Researcher: The target is a PABC domain-containing protein from Amycolatopsis: MRGFGGVDRPGAAVGVSSPQDEMPADLTPEQRKVWLGEALLPRVQRYQPVLAAQVSGRLLKLSADEILALLADEPSLERKIAEATAELARKHHHD

The starting binder is a nanobody, numbered sequentially: EVQLVESGGGLVQPGRSLTLSCAASGFTLSDYTNGWYRQAPGKQRELVAAIVADATIYADSVKGRFTISRDNAKNSIYLQMNSLRPEDTALYYCAAFSFRRRLDYWGQGTQVTVSS

Predicted complex (target, then binder):
């Protein structure tokens, strides 16, 4: 589906032809991280529904290339989610 | 009626601080990515700060000086701007959006001018 939210309009310069699983090529580094965070959150929620936002926020500390690799390899993503979850549990013990 | 309303802009001297606020009505901010963008005269609009999941993202030019936050009870986001510089002069926009869902809501903008 081409750009939702105004791509079909004249002057709406969102020329994306194939949507959800492809990151737009023209994002700034900051926007790229935002897009990756949006992609991570529902995937992480499947494994950690209670801590999905916190786990996703931790994973966003990785480089964009590392996050893309996780999105492409489910076993690696699951392992990173488990690692982040364990790390969050250890931090709560220091409170 | 969906609305985002920015406030808190103004004229300030270099080195001073300013807090921008953005109140949302007609929808819940936490259902979306929230962010602040800015546009200086003659330049393209740029992302300044965003909240996605529990992560905050900042443009390199503002890291360490600006802080984004959200208060869900007030359905509002904020931008604390410290150590302001003339190059921070811009129209600042509040946004609630999703790149993946291709949804966006924008405020009208609030002007920040940093000048002697």
């Amino acid at each position: 589906m081409r750009g939702f939210g105004g791509v079909d309009r004249p002057g709406a310069a969102v020329g994306v032809s194939s949507p959800q699983d492809e990151m737009p090529a023209d994002l700034t580094p900051e926007q790229r991280k935002v897009w990756l965070g949006e992609a991570l959150l529902p995937r992480v929620q499947r494994y950690q529904p209670v801590l999905a936002a916190q786990v996703s926020g931790r994973l966003l500390k990785l480089s964009a290339d590392e996050i893309l690799a996780l999105l492409a390899d489910e076993p690696s993503l699951e392992r990173k989610i488990a690692e982040a979850t364990a790390e969050l549990a250890r931090k709560h013990h220091h409170d | 009626e969906v609305q985002l309303v920015e406030s808190g802009g103004g004229l300030v001297q270099p080195g001073r601080s300013l807090t921008l606020s953005c109140a949302a009505s007609g929808f819940t901010l936490s259902d979306y990515t929230n962010g602040w963008y800015r546009q200086a005269p003659g330049k393209q609009r740029e992302l300044v700060a965003a909240i996605v999941a529990d992560a905050t993202i900042y443009a390199d030019s503002v890291k360490g000086r600006f802080t984004i936050s959200r208060d869900n009870a007030k359905n509002s986001i904020y931008l604390q701007m410290n150590s302001l510089r003339p190059e921070d002069t811009a129209l600042y926009y509040c946004a609630a959006f999703s790149f993946r869902r291709r949804l966006d809501y924008w405020g009208q903008g609030t002007q920040v001018t940093v000048s002697s």

Modeller: All structures and outcomes here are computed predictions, with no binding measured.

Researcher: Does F97Q reduce predicted binding to the target?

Modeller: Yes, it reduces it sharply, so the starting design remains our reference. The binder's Phe97, in CDR3, rests against target Val34. Glutamine gives up that contact, only grazing target Glu38, and the pose shifts. A polar amide is probably a poor substitute for a ring covering a hydrophobic side chain.

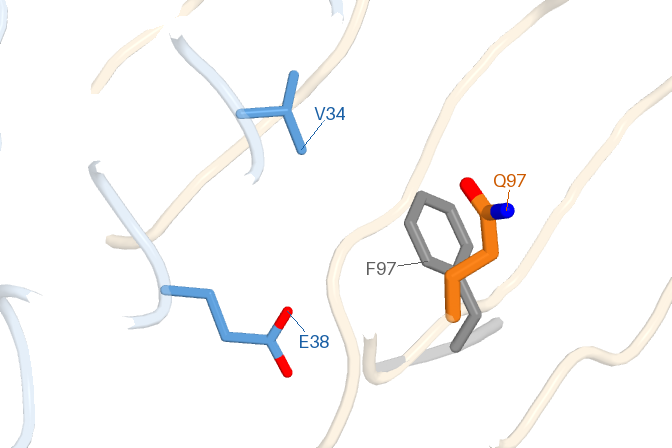
F97Q, with the old side chain gray, the new one orange, and target Val34 and Glu38 blue. Dashes in these pictures mark polar contacts in a single prediction; the text follows the consensus of the predictions, so the two can differ.

Researcher: Does the variant with T33R, R101Y and R102I lose or gain predicted affinity?

Modeller: It loses a great deal, and cannot be placed confidently on the target. In the reference, Thr33 in CDR1 touches target Val34 and hydrogen-bonds to target Glu38, while the two CDR3 arginines make little contact. That makes T33R the likeliest cause, though this variant cannot separate the three.

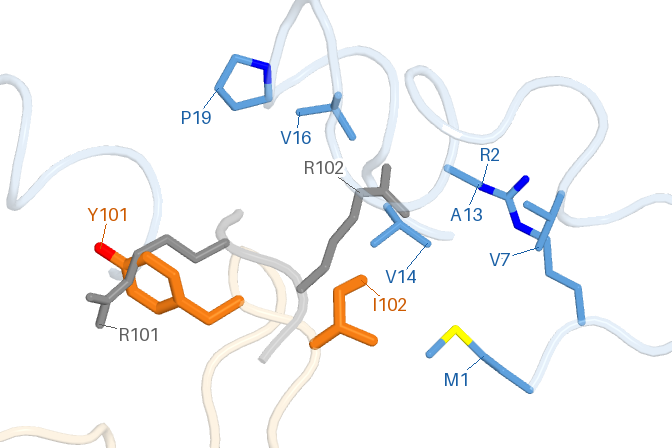
R101Y and R102I, with target residues including Val7, Val14 and Val16.

Researcher: True or false: V52S is predicted to outperform the reference in binding.

Modeller: False, it is predicted to underperform badly. The binder's Val52, in CDR2, lies against target Gly37 and Glu38, and with serine no reliable pose emerges. Glycine leaves a shallow patch on a helix, which compact, nonpolar valine plausibly covers better than a smaller, polar residue.

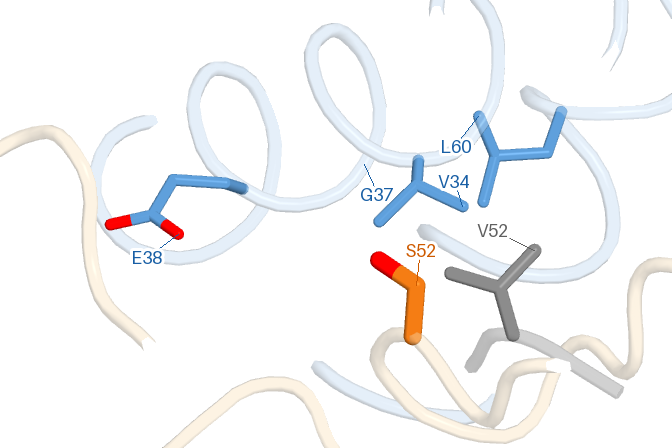
V52S, with target Val34, Gly37, Glu38 and Leu60.

Researcher: Do A59I, R100I and L103T together reduce predicted binding?

Modeller: No, they increase it, and this variant becomes the reference. In CDR2, Ile59 touches target Glu30 just as alanine does. In CDR3, Ile100 still lies against target Glu38, though without arginine's backbone hydrogen bond, and position 103 has no consistent contact either way. Extra nonpolar packing may help, but no single mutation can take the credit.

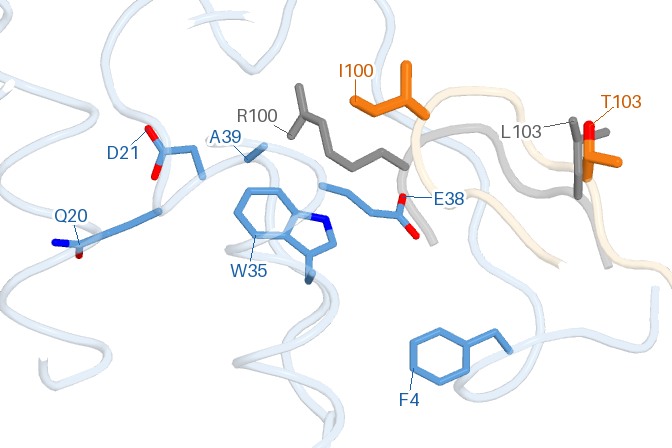
R100I and L103T, with target residues including Trp35, Glu38 and Ala39.

Researcher: Does combining I59A, S98L and I100L lose or gain predicted affinity against this new reference?

Modeller: It loses heavily. Back as alanine, binder position 59 hardly reaches target Glu30, and Leu98 in CDR3 only brushes target Glu38, like the serine it replaces. The binder's Leu100 gains contact with target Trp35 and a backbone hydrogen bond to Glu38, but the pose shifts and binder Phe99 leaves target Leu27. Local gains can evidently accompany a poorer overall fit.

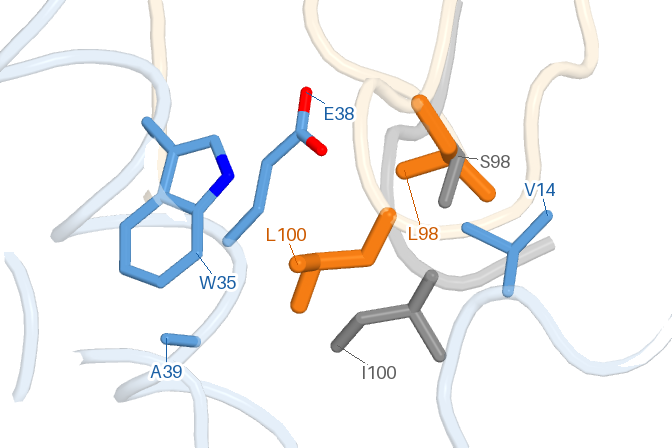
I100L and S98L near target Trp35, Glu38 and Ala39, with the old binder laid onto the new pose.

Researcher: True or false: I57D is expected to bind better than the reference.

Modeller: False, it is expected to bind far worse, with no dependable pose. The binder's Ile57, in CDR2, spans target Glu30, Lys33 and Val34. Aspartate removes that hydrophobic cover and would bring a negative charge near Glu30, costs that the neighbouring lysine apparently cannot offset.

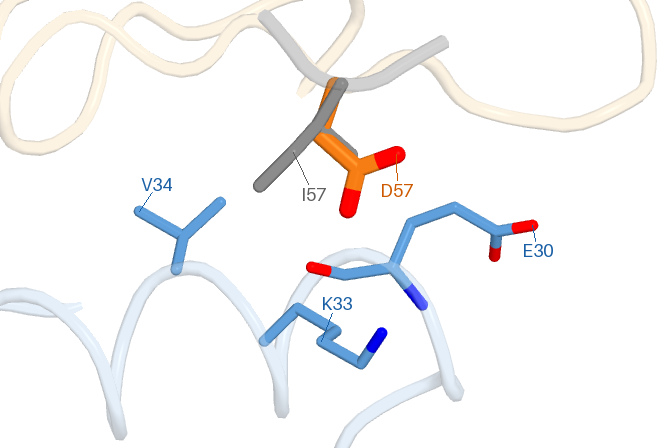
I57D, with target Glu30, Lys33 and Val34.

Researcher: Does T33V reduce modelled binding?

Modeller: No, modelled binding holds about level, and the reference keeps threonine. Valine has nearly the same shape and still meets target Val34, while simple packing replaces the hydrogen bond to target Glu38. A few contacts change elsewhere, but the result suggests that size matters more here than the hydroxyl.

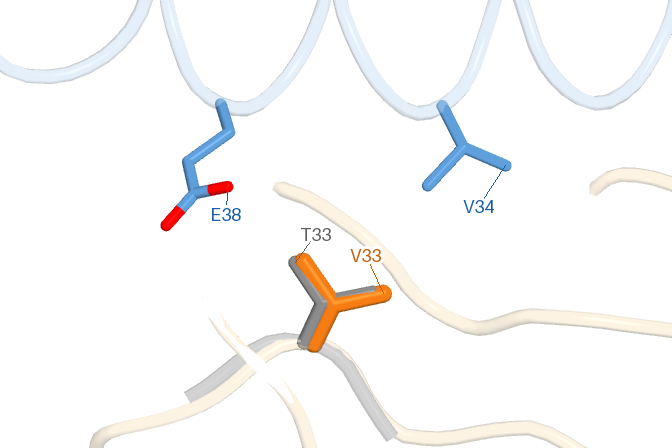
T33V, with target Val34 and Glu38.

Researcher: Does F97L lose or gain computed affinity?

Modeller: It loses a lot. In the current reference, Phe97 contacts target Phe4 and Val34, whereas leucine keeps neither and merely skims target Glu38. Since glutamine also fares badly, the position seems to need the reach or flat face of the ring, beyond hydrophobicity alone.

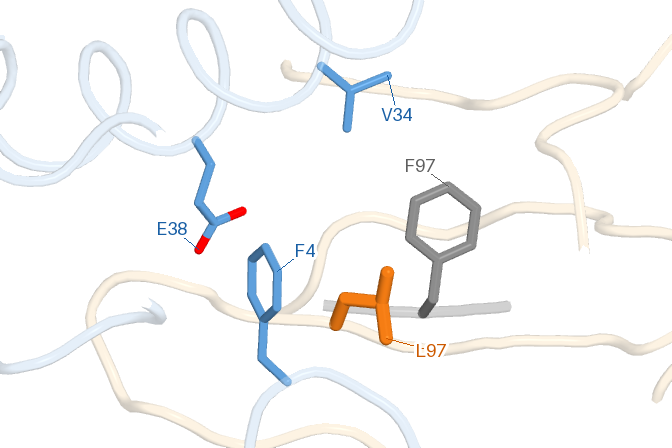
F97L, with target Phe4, Val34 and Glu38.

Researcher: True or false: I57Y with S98F and F99M would beat the reference in predicted binding.

Modeller: False, it would fall far short. The binder's Tyr57 keeps target Glu30 and Lys33 but loses Val34. In CDR3, Phe98 leans on target Glu38, while Met99 keeps the backbone hydrogen bond and gains target Gln31 but gives up Phe4, Leu27 and Trp35. Lost hydrophobic contact may explain the drop, though the blame cannot be apportioned.

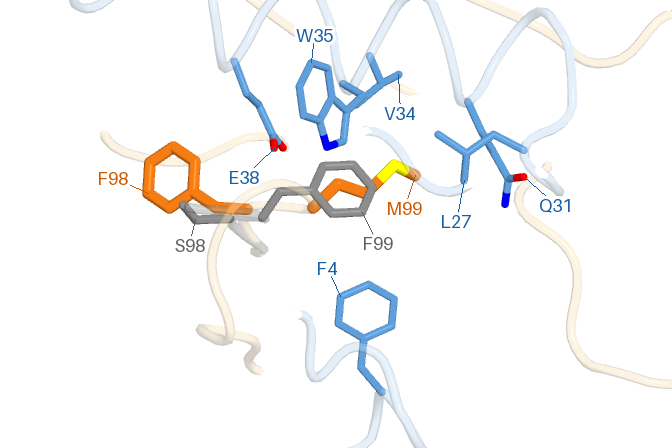
F99M and S98F, with target residues including Gln31, Val34, Trp35 and Glu38.

Researcher: Do D54E, S98E and D104N reduce predicted binding?

Modeller: Yes, they reduce it. Glu54 in CDR2 touches target Gln54 as well as target Ala53, while Glu98 and Asn104 in CDR3 make only glancing contacts. The pose moves, and binder Val52 comes away from target Val34 and Glu38. Repulsion between binder Glu98 and target Glu38 is a plausible contributor, but it is not isolated here.

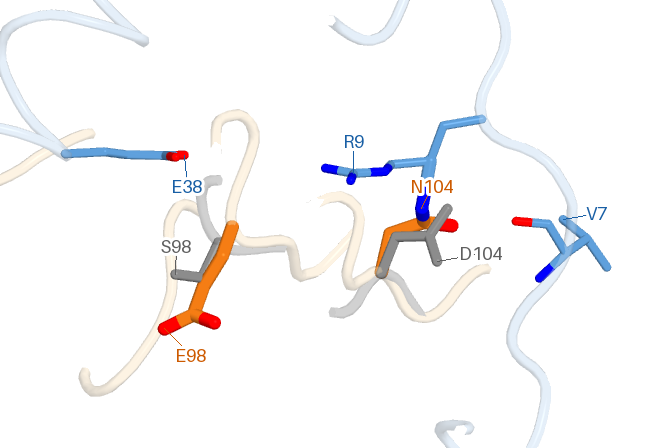
D104N and S98E near target Val7, Arg9 and Glu38, with the old binder laid onto the new pose.

Researcher: Does the V52L, I59R and F97V variant lose or gain expected affinity?

Modeller: It loses greatly, and has no trustworthy pose. Three contact residues change at once: Val52 over target Gly37, Ile59 beside target Glu30, and Phe97 against target Phe4 and Val34. Removing that ring could be enough, judging from F97Q and F97L, so this says little about the other two mutations.

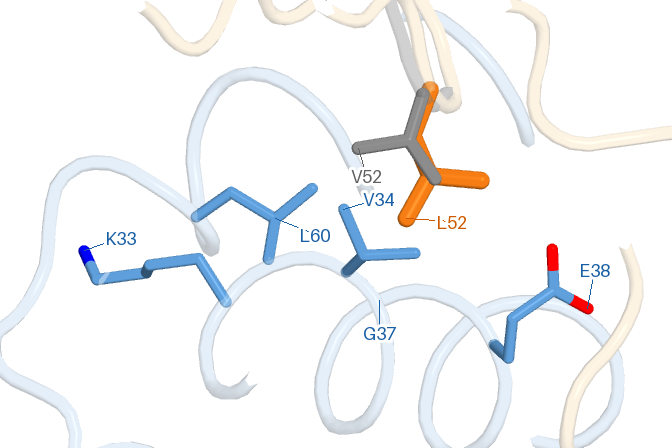
V52L, with target residues including Val34, Gly37 and Glu38.

Researcher: True or false: F99L is predicted to outperform the reference.

Modeller: True, it is predicted to bind better, and it becomes the reference. Like phenylalanine, the binder's Leu99 contacts target Val34 and Trp35 and makes a backbone hydrogen bond to Glu38. It stops packing against target Phe4, Leu27 and Glu38 but picks up Gln31, and binder Asp54 gains target Gln54. Leucine may sit more comfortably on the helix, despite its shorter reach.

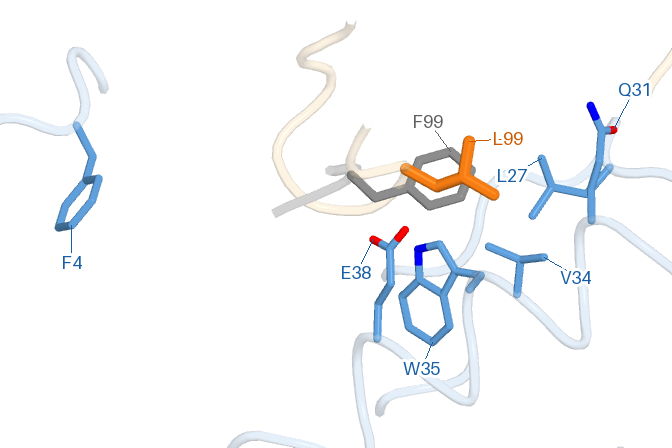
F99L, with target Phe4, Leu27, Gln31, Val34, Trp35 and Glu38.

Researcher: Do T33I, V52M and A53F reduce computed binding from there?

Modeller: Yes, severely, leaving no confidently placed complex. In the reference, Ala53 of CDR2 sits against target Ser56 and forms a backbone-to-backbone hydrogen bond with target Gly57, which requires a close approach. Binder Thr33 and Val52 both meet target Glu38. All three replacements are larger, so crowding is a reasonable guess.

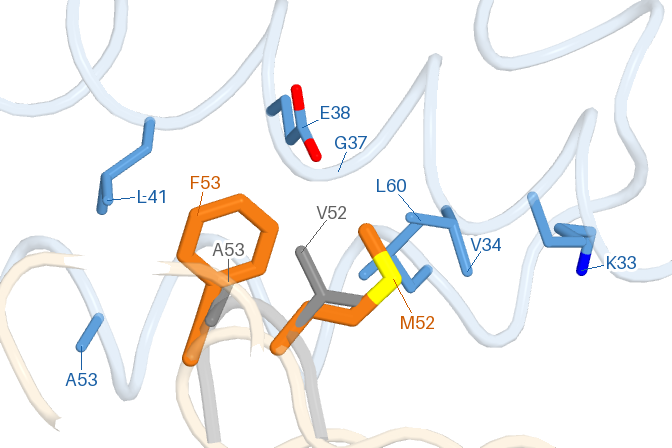
A53F and V52M near target Gly37, Glu38, Leu41 and Ala53, with the variant laid onto the earlier design's pose.

Researcher: Does V52N with A53H and S98T lose or gain predicted affinity?

Modeller: It loses by a wide margin, again without a reliable pose. The mutations put a polar group where valine covers target Gly37, add bulk beside target Ser56, and alter binder Ser98, which in this reference hydrogen-bonds to target Glu38. Any of them could contribute.

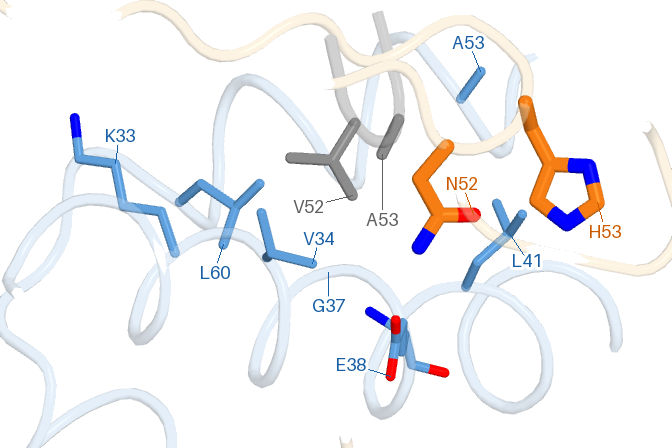
V52N and A53H, with target residues including Gly37, Glu38, Leu41 and Ala53.

Researcher: True or false: T33R alone would outdo the reference in modelled binding.

Modeller: False, it would do far worse, and its placement is uncertain. Arginine might seem a natural partner for target Glu38, but it probably cannot fit where threonine tucks against target Val34. That agrees with valine being tolerated, and suggests T33R could account for the earlier loss alongside R101Y and R102I.

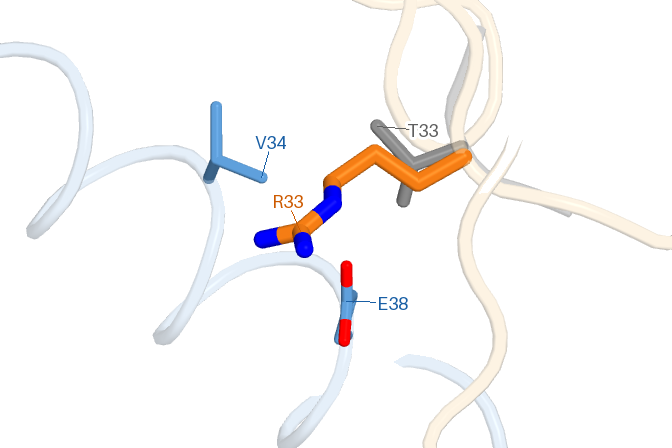
T33R near target Val34 and Glu38, with the variant laid onto the earlier design's pose.

Researcher: Does V52H reduce predicted binding?

Modeller: Yes, it reduces it greatly. Histidine keeps valine's contacts with target Gly37 and Glu38, reaches Leu41 and hydrogen-bonds to the Gly37 backbone, so the contacts do not explain the loss. Taken with V52S, it may reflect the cost of burying a polar group of a different shape.

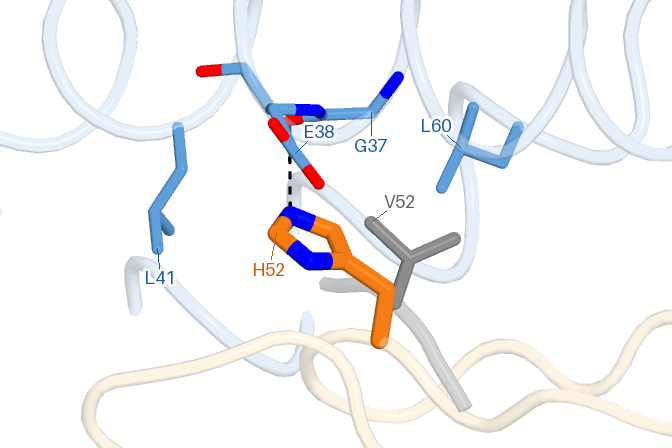
V52H near target Gly37, Glu38, Leu41 and Leu60, with the old binder laid onto the new pose.

Researcher: Does I100A lose or gain computed affinity?

Modeller: It loses a great deal. In this reference, Ile100 lies across target Trp35, Glu38 and Ala39 and makes a backbone hydrogen bond to Glu38. Alanine scarcely reaches Glu38, and binder Thr33, Val52 and Leu99 also lose contacts, although Leu99 gains target Glu38. The larger side chain may help seat the surrounding interface.

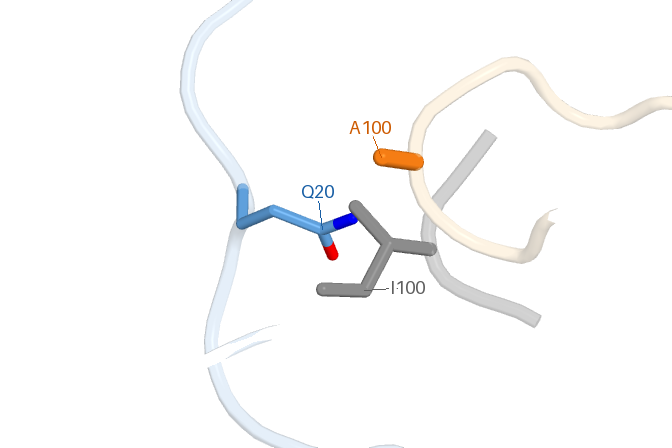
I100A and target Gln20, with the old binder laid onto the new pose.

Researcher: True or false: I100N is expected to outperform the reference.

Modeller: False, it is expected to bind worse, though by less than I100A. Asparagine retains target Trp35 and the backbone hydrogen bond, but loses the packing against target Glu38 and Ala39. Its size probably preserves part of what isoleucine's nonpolar surface provides.

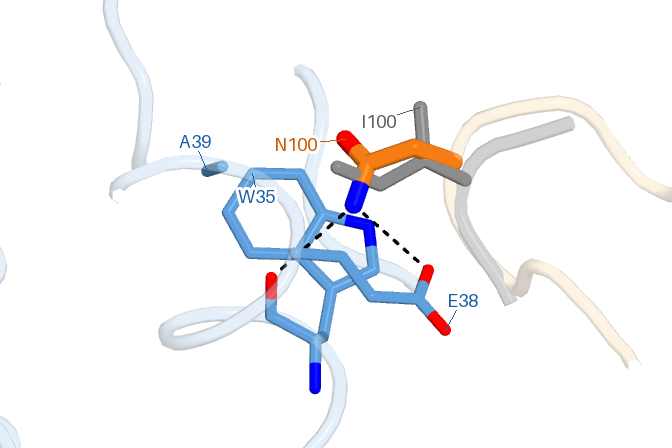
I100N, with target Trp35, Glu38 and Ala39.

Researcher: Does A53I in the binder reduce predicted binding?

Modeller: Yes, it reduces it. Isoleucine keeps target Ser56 and adds target Gly37, Leu41 and Ala53, but the backbone hydrogen bond to target Gly57 disappears. Binder Val52 also loses target Glu38, and binder Asp54 loses target Gln54. The added bulk may prop CDR2 out of position.

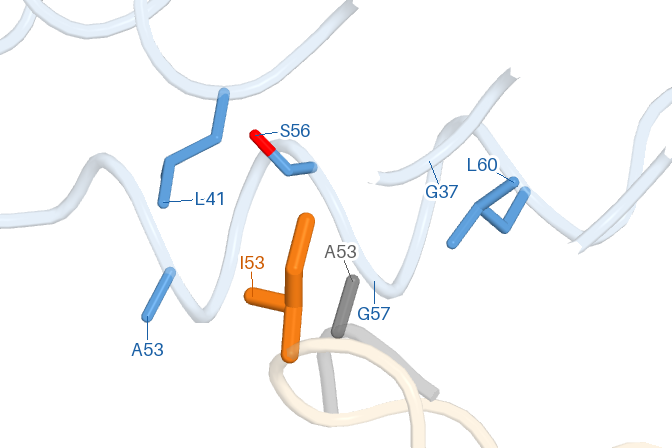
A53I, with target Gly37, Leu41, Ala53, Ser56, Gly57 and Leu60.

Researcher: Which design is best overall?

Modeller: The one carrying A59I, F99L, R100I and L103T. It is predicted to bind far better than the start, with a confidently modelled interface. Its sequence is: EVQLVESGGGLVQPGRSLTLSCAASGFTLSDYTNGWYRQAPGKQRELVAAIVADATIYIDSVKGRFTISRDNAKNSIYLQMNSLRPEDTALYYCAAFSLIRRTDYWGQGTQVTVSS

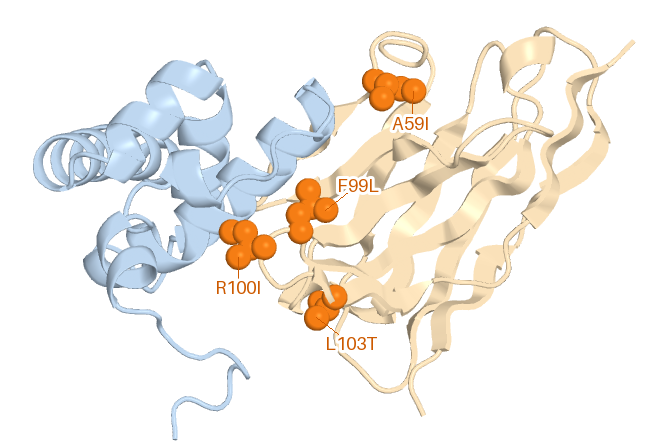
The whole final complex, with the target pale blue, the binder pale orange and side chains that differ from the start as orange spheres.

Researcher: What does this target want from a binder?

Modeller: The predictions favor closely fitted nonpolar side chains along the target's helix from Glu30 to Ala39, with hydrogen bonds to its Glu38. In the binder's CDR3, that means phenylalanine at 97 against target Val34, leucine at 99 against target Val34 and Trp35, and isoleucine at 100 across target Trp35, Glu38 and Ala39.

In CDR1 and CDR2, they favor compact residues where the approach is close: threonine or valine at 33, valine at 52 over target Gly37, and alanine at 53, whose backbone bonds to target Gly57. Binder Ile57 supplies hydrophobic cover beside target Val34. Binder Ile59 and Thr103 belong to the best design, but their separate worth is unknown.

The predictions argue against polar residues at binder positions 52, 57 and 97, arginine at 33, added bulk at 53, removing the ring at 97 and shrinking the side chain at 100. Every variant that introduces a new charge fares worse, though often alongside other mutations. Touching more of the target is no guarantee either, as V52H and A53I show, so the favored side chain seems to be one that fits its own site while leaving its neighbours seated.